Designing an antibody Fv against an Asp23/Gls24 family protein

The target is an Asp23/Gls24 family envelope stress response protein from Actinomycetota.

Target sequence (residues written without a prefix): MSEQIEIDGTTLSPAVLEKIVSVAATGIDGVSALGGAGIAGLVQKAGRHEIDVALDESGGIVVTIHIQVTYGRPIRDIAADVRCAVSDAITGQVGRPVSAVDIFVDAISFDE

Starting Fv (heavy chain H: and light chain L:, each numbered sequentially): VH: QVQLVQSGAELKKPGSSVKVSCKASGYTFTDYAFNWVKQAPGQGLEWIGRINHGRGETHYNQDFKDKATLTVDKSTNTAYMELSSLRSEDTAVYYCARVEDFGLDDWGQGTLVTVSS VL: DIQMTQSPSTLSASVGDRVTITCKASENVFVLLSWYQQKPGKAPKLLIYGADSLQTGVPSRFSGSGSGTDFTLTISSLQPDDFATYYCGQLNGLSATFGQGTKVEVK

The two are predicted to dock like this:
């Protein structure tokens, strides 16, 4: 995890990029929360970040995101929607290509 | 310490051109682009464009693409904005600024350009 | 292009008042919204970036909120130094746009 990422004449803290990703992902129908903050101890290693943003060797952005989903919609469809939304948000706002959006579904919520 | 020092005030006639400079110091030059902002008397802020100081890549507000030309001199850490075919509505204070975290976090002191017949 | 609409255009307030200024974007800017303060004869000063992150050196009475298209700047208890004009602005990898400004003046 880098403290800063240099993008086309700006230096970014990961916090701004993480906020963009968070807004994009939580706007998707079927996403109930980010990460496993309420259930991380059940299935996930302690100390994991819900969102990780890095640059690859070509300068593309690589996003890793952990989500919780609401029972109902196929998880594959929720993940595909999240991937598209995150990729579109970064490309549109940051102006840099997205190399990957790696999505981990940490939990299923039944109380939605 | 981040400093952006702009060239002094200019008094120009209609039809002429002006070149405003912005010298940067106190930060790693290759990490930040130069942004230019216009503020006409009594008016708000209007973004003109941005230039990447390392590669010379530019992005312009469409309203200014035929008015402003942005350049950089990497050897002196200086950005320039040239305004062409000056008219009275070009009278304004022009600011340079750097961007960090998508905010304009440091600004030059401004350069007043007055276009008077 | 993205349009930024501030309200109100002018606000009369007294020291100690809670001041709220709003900014609406014409399309989703996620959290790429900043707030600036400008006093007469001076360059603008960044207060808030990323919608809600306080710039170093800015007093904690300033706060920002919002995402998407609707954003708010709040001054929890107005001080004499806070009479100024405030601008919202969005800046992304391609362009930037400012709101038209809100002048906060002595009641």
């Amino acid at each position: 995890m880098s403290e800063q990422i240099e993008i086309d004449g700006t230096t970014l803290s990961p916090a701004v990029l993480e906020k963009i990703v968070s807004v994009a992902a939580t706007g998707i129908d079927g996403v109930s929360a980010l990460g496993g903050a309420g259930i991380a101890g059940l299935v996930q290693k302690a100390g994991r970040h819900e969102i990780d943003v890095a640059l690859d060797e070509s300068g593309g952005i690589v996003v890793t995101i952990h989500i919780q989903v609401t029972y109902g919609r196929p998880i594959r469809d929720i993940a595909a929607d999240v991937r598209c939304a995150v990729s579109d948000a970064i490309t549109g706002q940051v102006g840099r290509p997205v190399s990957a959006v790696d999505i981990f579904v940490d939990a299923i919520s039944f109380d939605e | 310490q981040v400093q952006l020092v702009q060239s002094g005030a200019e008094l120009k006639k209609p039809g002429s051109s002006v070149k405003v400079s912005c010298k940067a110091s106190g930060y790693t030059f290759t990490d930040y682009a130069f942004n230019w902002v216009k503020q006409a008397p009594g008016q708000g802020l209007e973004w003109i464009g941005r230039i990447n100081h390392g590669r010379g890549e530019t992005h312009y507000n469409q309203d200014f693409k035929d008015k402003a030309t942005l350049t950089v001199d990497k050897s002196t850490n200086t950005a320039y904005m040239e305004l062409s075919s000056l008219r009275s509505e070009d009278t304004a204070v022009y600011y340079c600024a750097r961007v960090e975290d998508f905010g304009l976090d440091d600004w030059g002191q401004g350069t007043l350009v007055t276009v008077s017949s | 292009d993205i349009q930024m609409t501030q309200s109100p255009s002018t606000l009369s307030a007294s020291v100690g008042d809670r001041v709220t200024i709003t900014c609406k974007a014409s399309e989703n800017v996620f959290v790429l919204l900043s707030w600036y303060q400008q006093k007469p004869g001076k360059a603008p000063k960044l207060l808030i970036y990323g919608a809600d992150s306080l710039q170093t050196g800015v007093p904690s009475r300033f706060s920002g909120s919002g995402s998407g298209t609707d954003f708010t700047l709040t001054i929890s208890s107005l001080q004499p130094d806070d009479f100024a004009t405030y601008y919202c602005g969005q800046l992304n990898g391609l362009s930037a746009t400012f709101g038209q400004g809100t002048k906060v003046e002595v009641k």

All structures and outcomes here are computed predictions, and real binding may differ.

Step 1. Can the L:G50D variant out-bind the template, meaning the best design so far? No, it is predicted to fall short. In CDR-L2, the backbone of L:G50 hydrogen-bonds to K19 on a target helix. An aspartate might be expected to pair with that lysine, but it only grazes V16 and K19, and the hydrogen bond disappears. H:N52 gains contact with D8 while H:Y32 leaves T11. The new charge apparently brings nothing to offset the losses, and the template is unchanged.

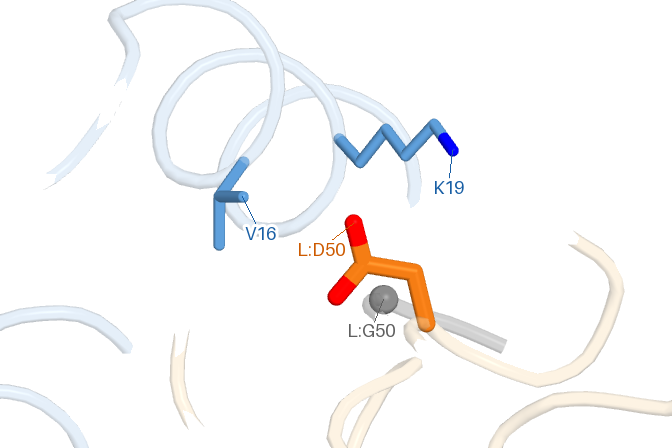
L:G50D beside target V16 and K19, with the old residue in gray, the new one in orange and the target in blue. The close-ups each come from a single predicted structure, whose polar contacts are dashed; the text counts only contacts that most of the models share.

Step 2. Does L:L32F strengthen binding to the target? No, predicted binding gets much weaker. L:L32, in CDR-L1, rests against I20 and Q93, bridging two helical stretches of the target. With phenylalanine, the complex cannot be modelled reliably. A rigid ring may fit poorly where a branched leucine sits well, so the leucine stays.

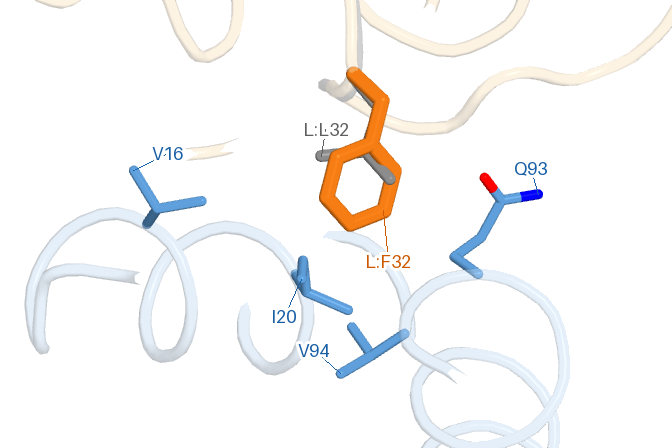
L:L32F with target V16, I20, Q93 and V94.

Step 3. Does L:L32V/L:Y49H/L:D52R reduce binding? Yes, the predicted drop is large. The template has L:L32 against I20 and Q93, framework residue L:Y49 against V16, and a salt bridge from L:D52 in CDR-L2 to K19. The variant has no dependable bound structure. Valine shortens the reach, histidine is more polar, and arginine puts a positive charge near a lysine. Any of these could contribute, and none is kept.

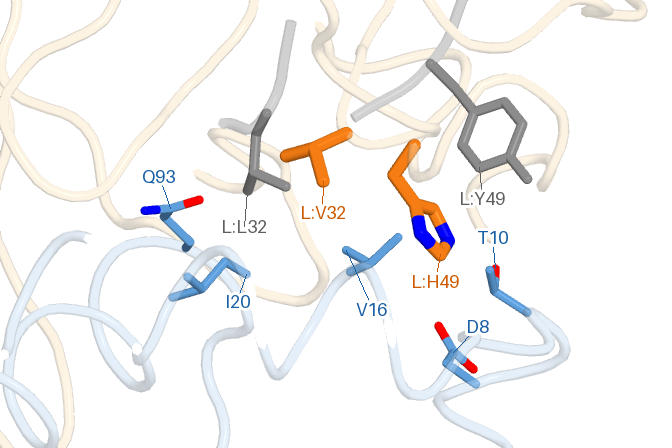
L:L32V and L:Y49H with target D8, T10, V16, I20 and Q93.

Step 4. Can the L:Y49F variant out-bind the template? No, the prediction is roughly a tie. Phenylalanine lies against V16 just as tyrosine does, suggesting that the ring makes the contact and the hydroxyl adds little. The template retains tyrosine.

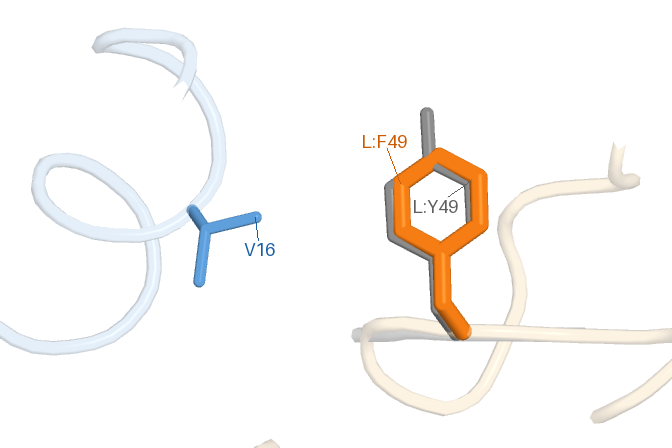
L:Y49F next to target V16.

Step 5. Does H:A33P strengthen binding? Yes, it is predicted to. H:A33, in CDR-H1, touches target loop residue G9 and shares a backbone hydrogen bond with it. Proline gives these up and settles against T10 on the adjoining strand. H:R55 adds contact with D8 and H:F102 with V16, while H:V99 leaves T10 and H:D101 loses its backbone bond with T11. Proline may help by stiffening the loop and offering a compact nonpolar surface, though the mixed contact changes do not settle the cause. This variant becomes the template.

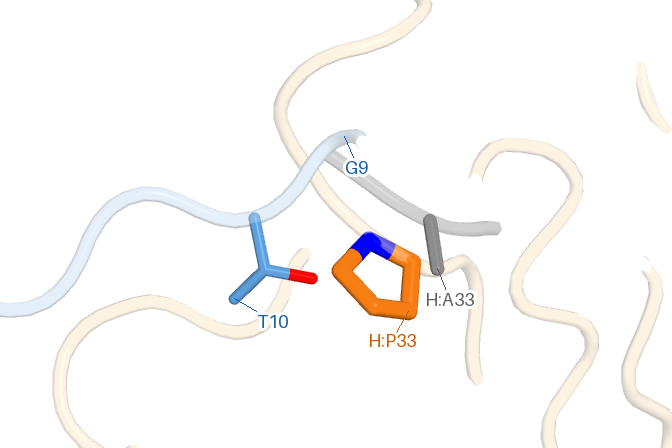
H:A33P with target G9 and T10.

Step 6. Does L:L32Y reduce binding? Yes, sharply, according to the prediction. Replacing the leucine that meets I20 and Q93 again leaves the bound arrangement uncertain. Tyrosine and phenylalanine fare alike, which points to the bulky ring as the likely problem. The mutation is dropped.

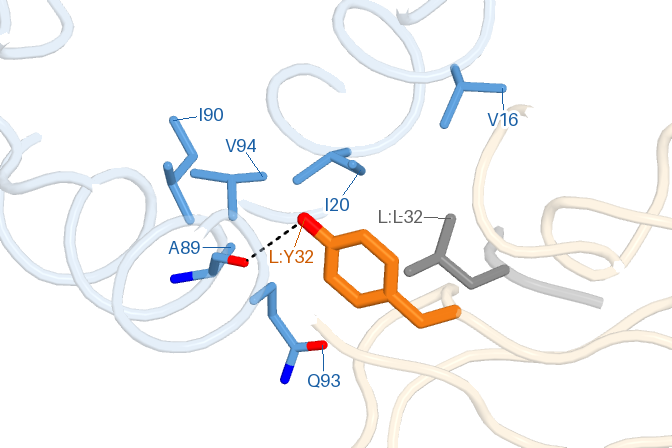
L:L32Y among target V16, I20, A89, I90, Q93 and V94.

Step 7. Can the L:N92T variant out-bind the template? No, it is predicted to fall far short. L:N92, in CDR-L3, lies against Q93, whereas threonine hardly reaches it. A backbone hydrogen bond between H:D31 and T10 also disappears. Threonine is shorter and branches near the backbone, so it may be unable to present the surface that asparagine offers the glutamine. Asparagine stays.

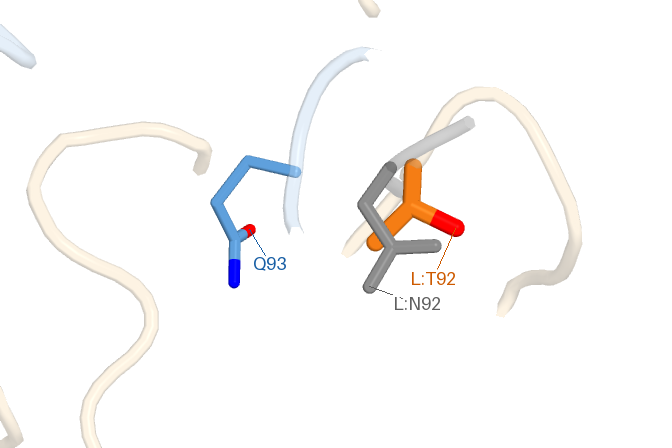
L:N92T next to target Q93.

Step 8. Does L:L32F strengthen binding with H:P33 in place? No, predicted binding is much weaker. As in step 2, exchanging the leucine at I20 and Q93 yields no trustworthy complex. The heavy-chain proline does not appear to make the ring any more acceptable, and the template stands.

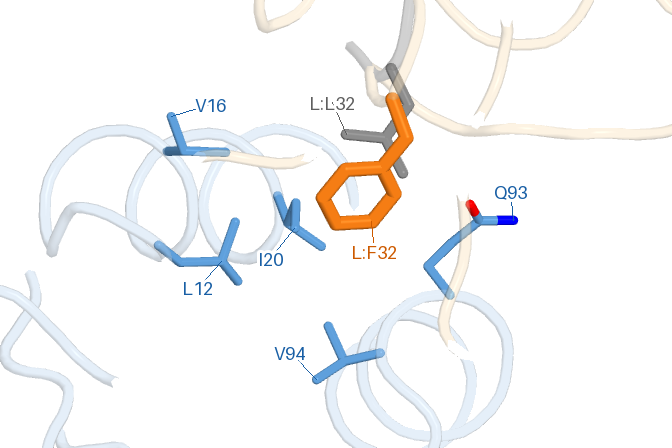
L:L32F with target L12, V16, I20, Q93 and V94.

Step 9. Does H:D101E reduce binding? Yes, a reduction is predicted. H:D101, in CDR-H3, touches L12, S13 and V16 and hydrogen-bonds to both the side chain and backbone of S13. Glutamate preserves all of this, so the local contacts do not explain the result. Elsewhere, H:D31 loses its backbone bond with T10, although it also escapes the like charge of E6. The longer side chain may shift the heavy chain to keep its hold on S13. Aspartate is retained.

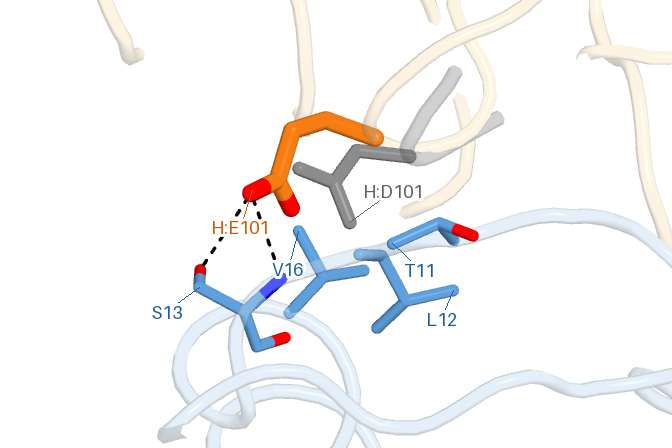
H:D101E with target T11, L12, S13 and V16.

Step 10. Can the H:R55S/H:V99E/L:F30Y variant out-bind the template? Yes, by a wide predicted margin. H:R55, in CDR-H2, forms a salt bridge with D8 but also sits near the positive R96. Serine removes both the attraction and the repulsion, and only brushes D8. Neither valine nor glutamate at H:99, in CDR-H3, makes a consistent target contact. In CDR-L1, L:Y30 covers the same largely nonpolar patch as phenylalanine: I20, V23, A24, A89 and Q93.

Contacts from H:D31 to T10, H:D101 to L12 and L:Y49 to V16 are lost, so added contact does not explain the gain. Relief of repulsion is one possibility, but no single mutation can be credited. All three enter the template.

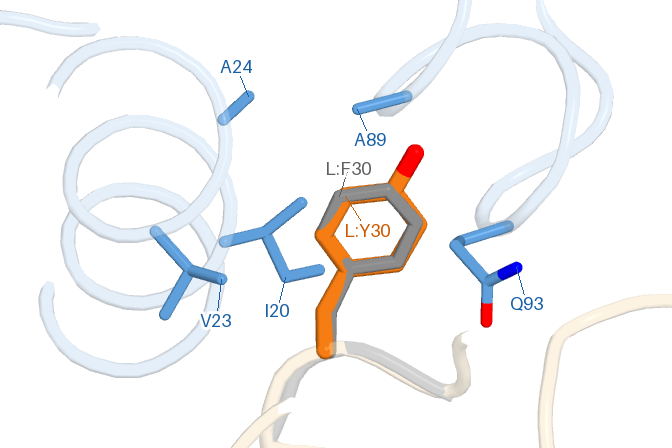
L:F30Y with target I20, V23, A24, A89 and Q93.

Step 11. Does L:L32F strengthen binding beside the new L:Y30? No, predicted binding again gets much weaker. This time the ring can be placed, touching V16 as well as I20 and Q93, and H:D31 and H:Y32 gain contacts around G9 and T11. However, L:Y30 loses A24 and Q93. The ring may be crowding its neighbor off the helices, consistent with the earlier aromatic variants at this position. Leucine remains.

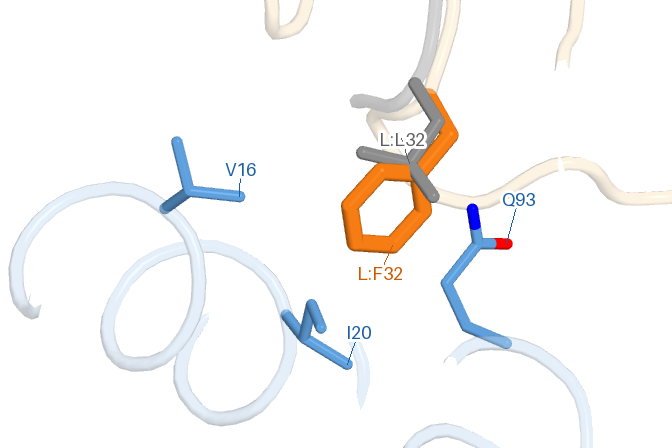
L:L32F with target V16, I20 and Q93.

Step 12. Does L:G93Y reduce binding? No, it is predicted to increase it. L:G93, in CDR-L3, offers only a backbone hydrogen bond to target Q93. Tyrosine keeps that bond and spreads across G92, Q93, V94 and G95, where a helix ends in a loop. The target's glycines probably leave room for a flat ring to lie close. L:G50 also regains its hydrogen bond to K19, and H:E57 no longer sits near the like-charged D8. The mutation joins the template.

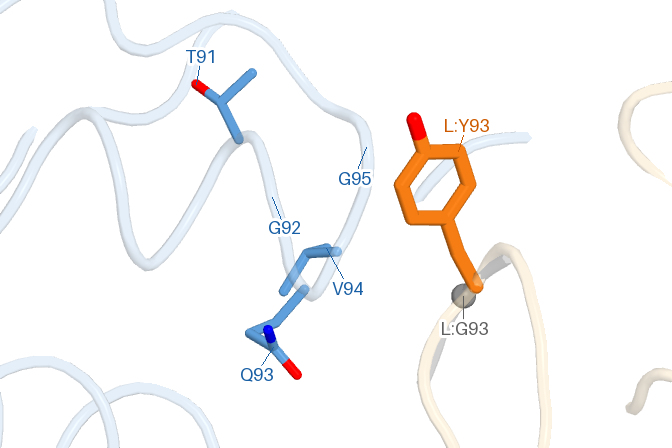
L:G93Y with target T91, G92, Q93, V94 and G95.

Step 13. Can the H:T30R/H:P33L/L:V31D variant out-bind the template? No, it is predicted to fall short. In CDR-H1, position H:30 stays marginal, trading faint contact with G9 and T10 for faint contact with T11. H:L33 meets T10 as proline does. In CDR-L1, L:D31 touches K19 as valine does, without forming a salt bridge. H:S55 loses contact with D8. Losing proline's rigidity or placing a charge near nonpolar surface could be costly, but the effects cannot be separated. None of the three is kept.

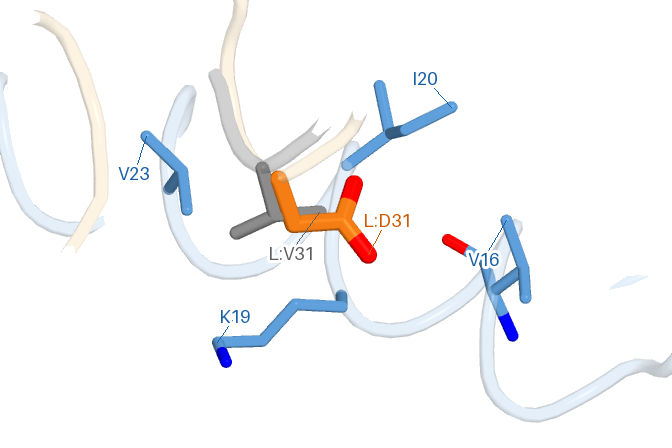
L:V31D with target V16, K19, I20 and V23.

Step 14. Does L:G50D strengthen binding in the current template? No, predicted binding stays about the same. Aspartate now makes fuller contact with V16 and K19 than in step 1, but again displaces the backbone hydrogen bond, and H:E57 returns near D8. The extra contact may offset those costs here, suggesting that the mutation's effect depends on its surroundings. Glycine stays.

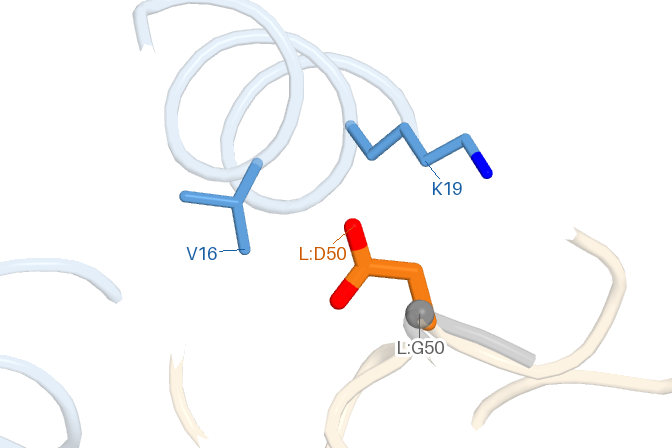
L:G50D beside target V16 and K19.

Step 15. Does L:G50N reduce binding? No, predicted binding holds. Asparagine touches V16, the backbone bond to K19 is lost, and H:E57 again approaches D8. Neutral and acidic side chains perform alike in this template, so charge seems to matter little at this position. The template is unchanged.

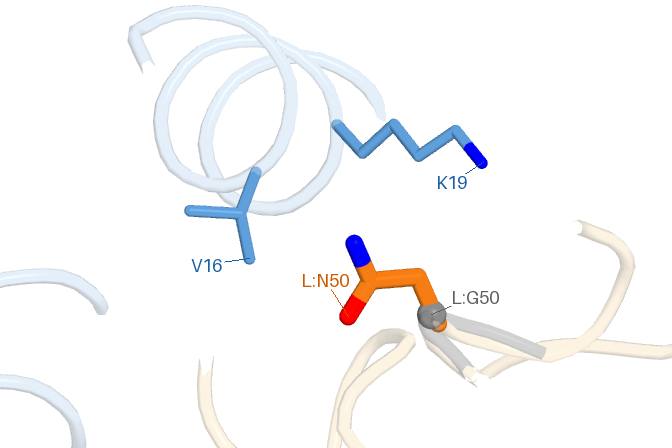
L:G50N beside target V16 and K19.

The best design is the template from step 12, carrying H:A33P/H:R55S/H:V99E/L:F30Y/L:G93Y. Its interface is modelled with confidence, and it is predicted to bind far better than the starting Fv.

Final sequence: VH: QVQLVQSGAELKKPGSSVKVSCKASGYTFTDYPFNWVKQAPGQGLEWIGRINHGSGETHYNQDFKDKATLTVDKSTNTAYMELSSLRSEDTAVYYCAREEDFGLDDWGQGTLVTVSS VL: DIQMTQSPSTLSASVGDRVTITCKASENVYVLLSWYQQKPGKAPKLLIYGADSLQTGVPSRFSGSGSGTDFTLTISSLQPDDFATYYCGQLNYLSATFGQGTKVEVK

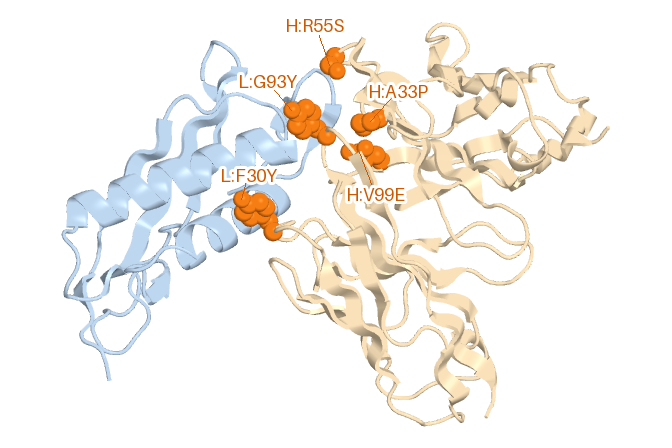
The final complex, with the target in pale blue, the binder in pale orange and side chains that differ from the start as orange spheres.

Across the target's helices, the predictions favor an aromatic ring at L:30 over I20, V23, A24 and A89, and leucine at L:32 between I20 and Q93. Asparagine at L:92 meets Q93, while tyrosine at L:93 covers G92 through G95 and keeps a backbone bond. K19 is held by L:V31, the acidic L:D52, and hydrogen bonds from L:S53 and the backbone of L:G50.

Along the target's strand and loops, they favor proline at H:33 against T10 and the short aspartate at H:101 bonded to S13, with the nonpolar H:F102 against L12 and V94. H:D31 and H:S55 supply backbone bonds to T11 and D8, and a salt bridge to D8 appears dispensable.

The predictions argue most strongly against aromatic rings at L:32 and threonine at L:92, and also against lengthening H:D101. Adding an acid near K19 brings no predicted gain in any variant tried.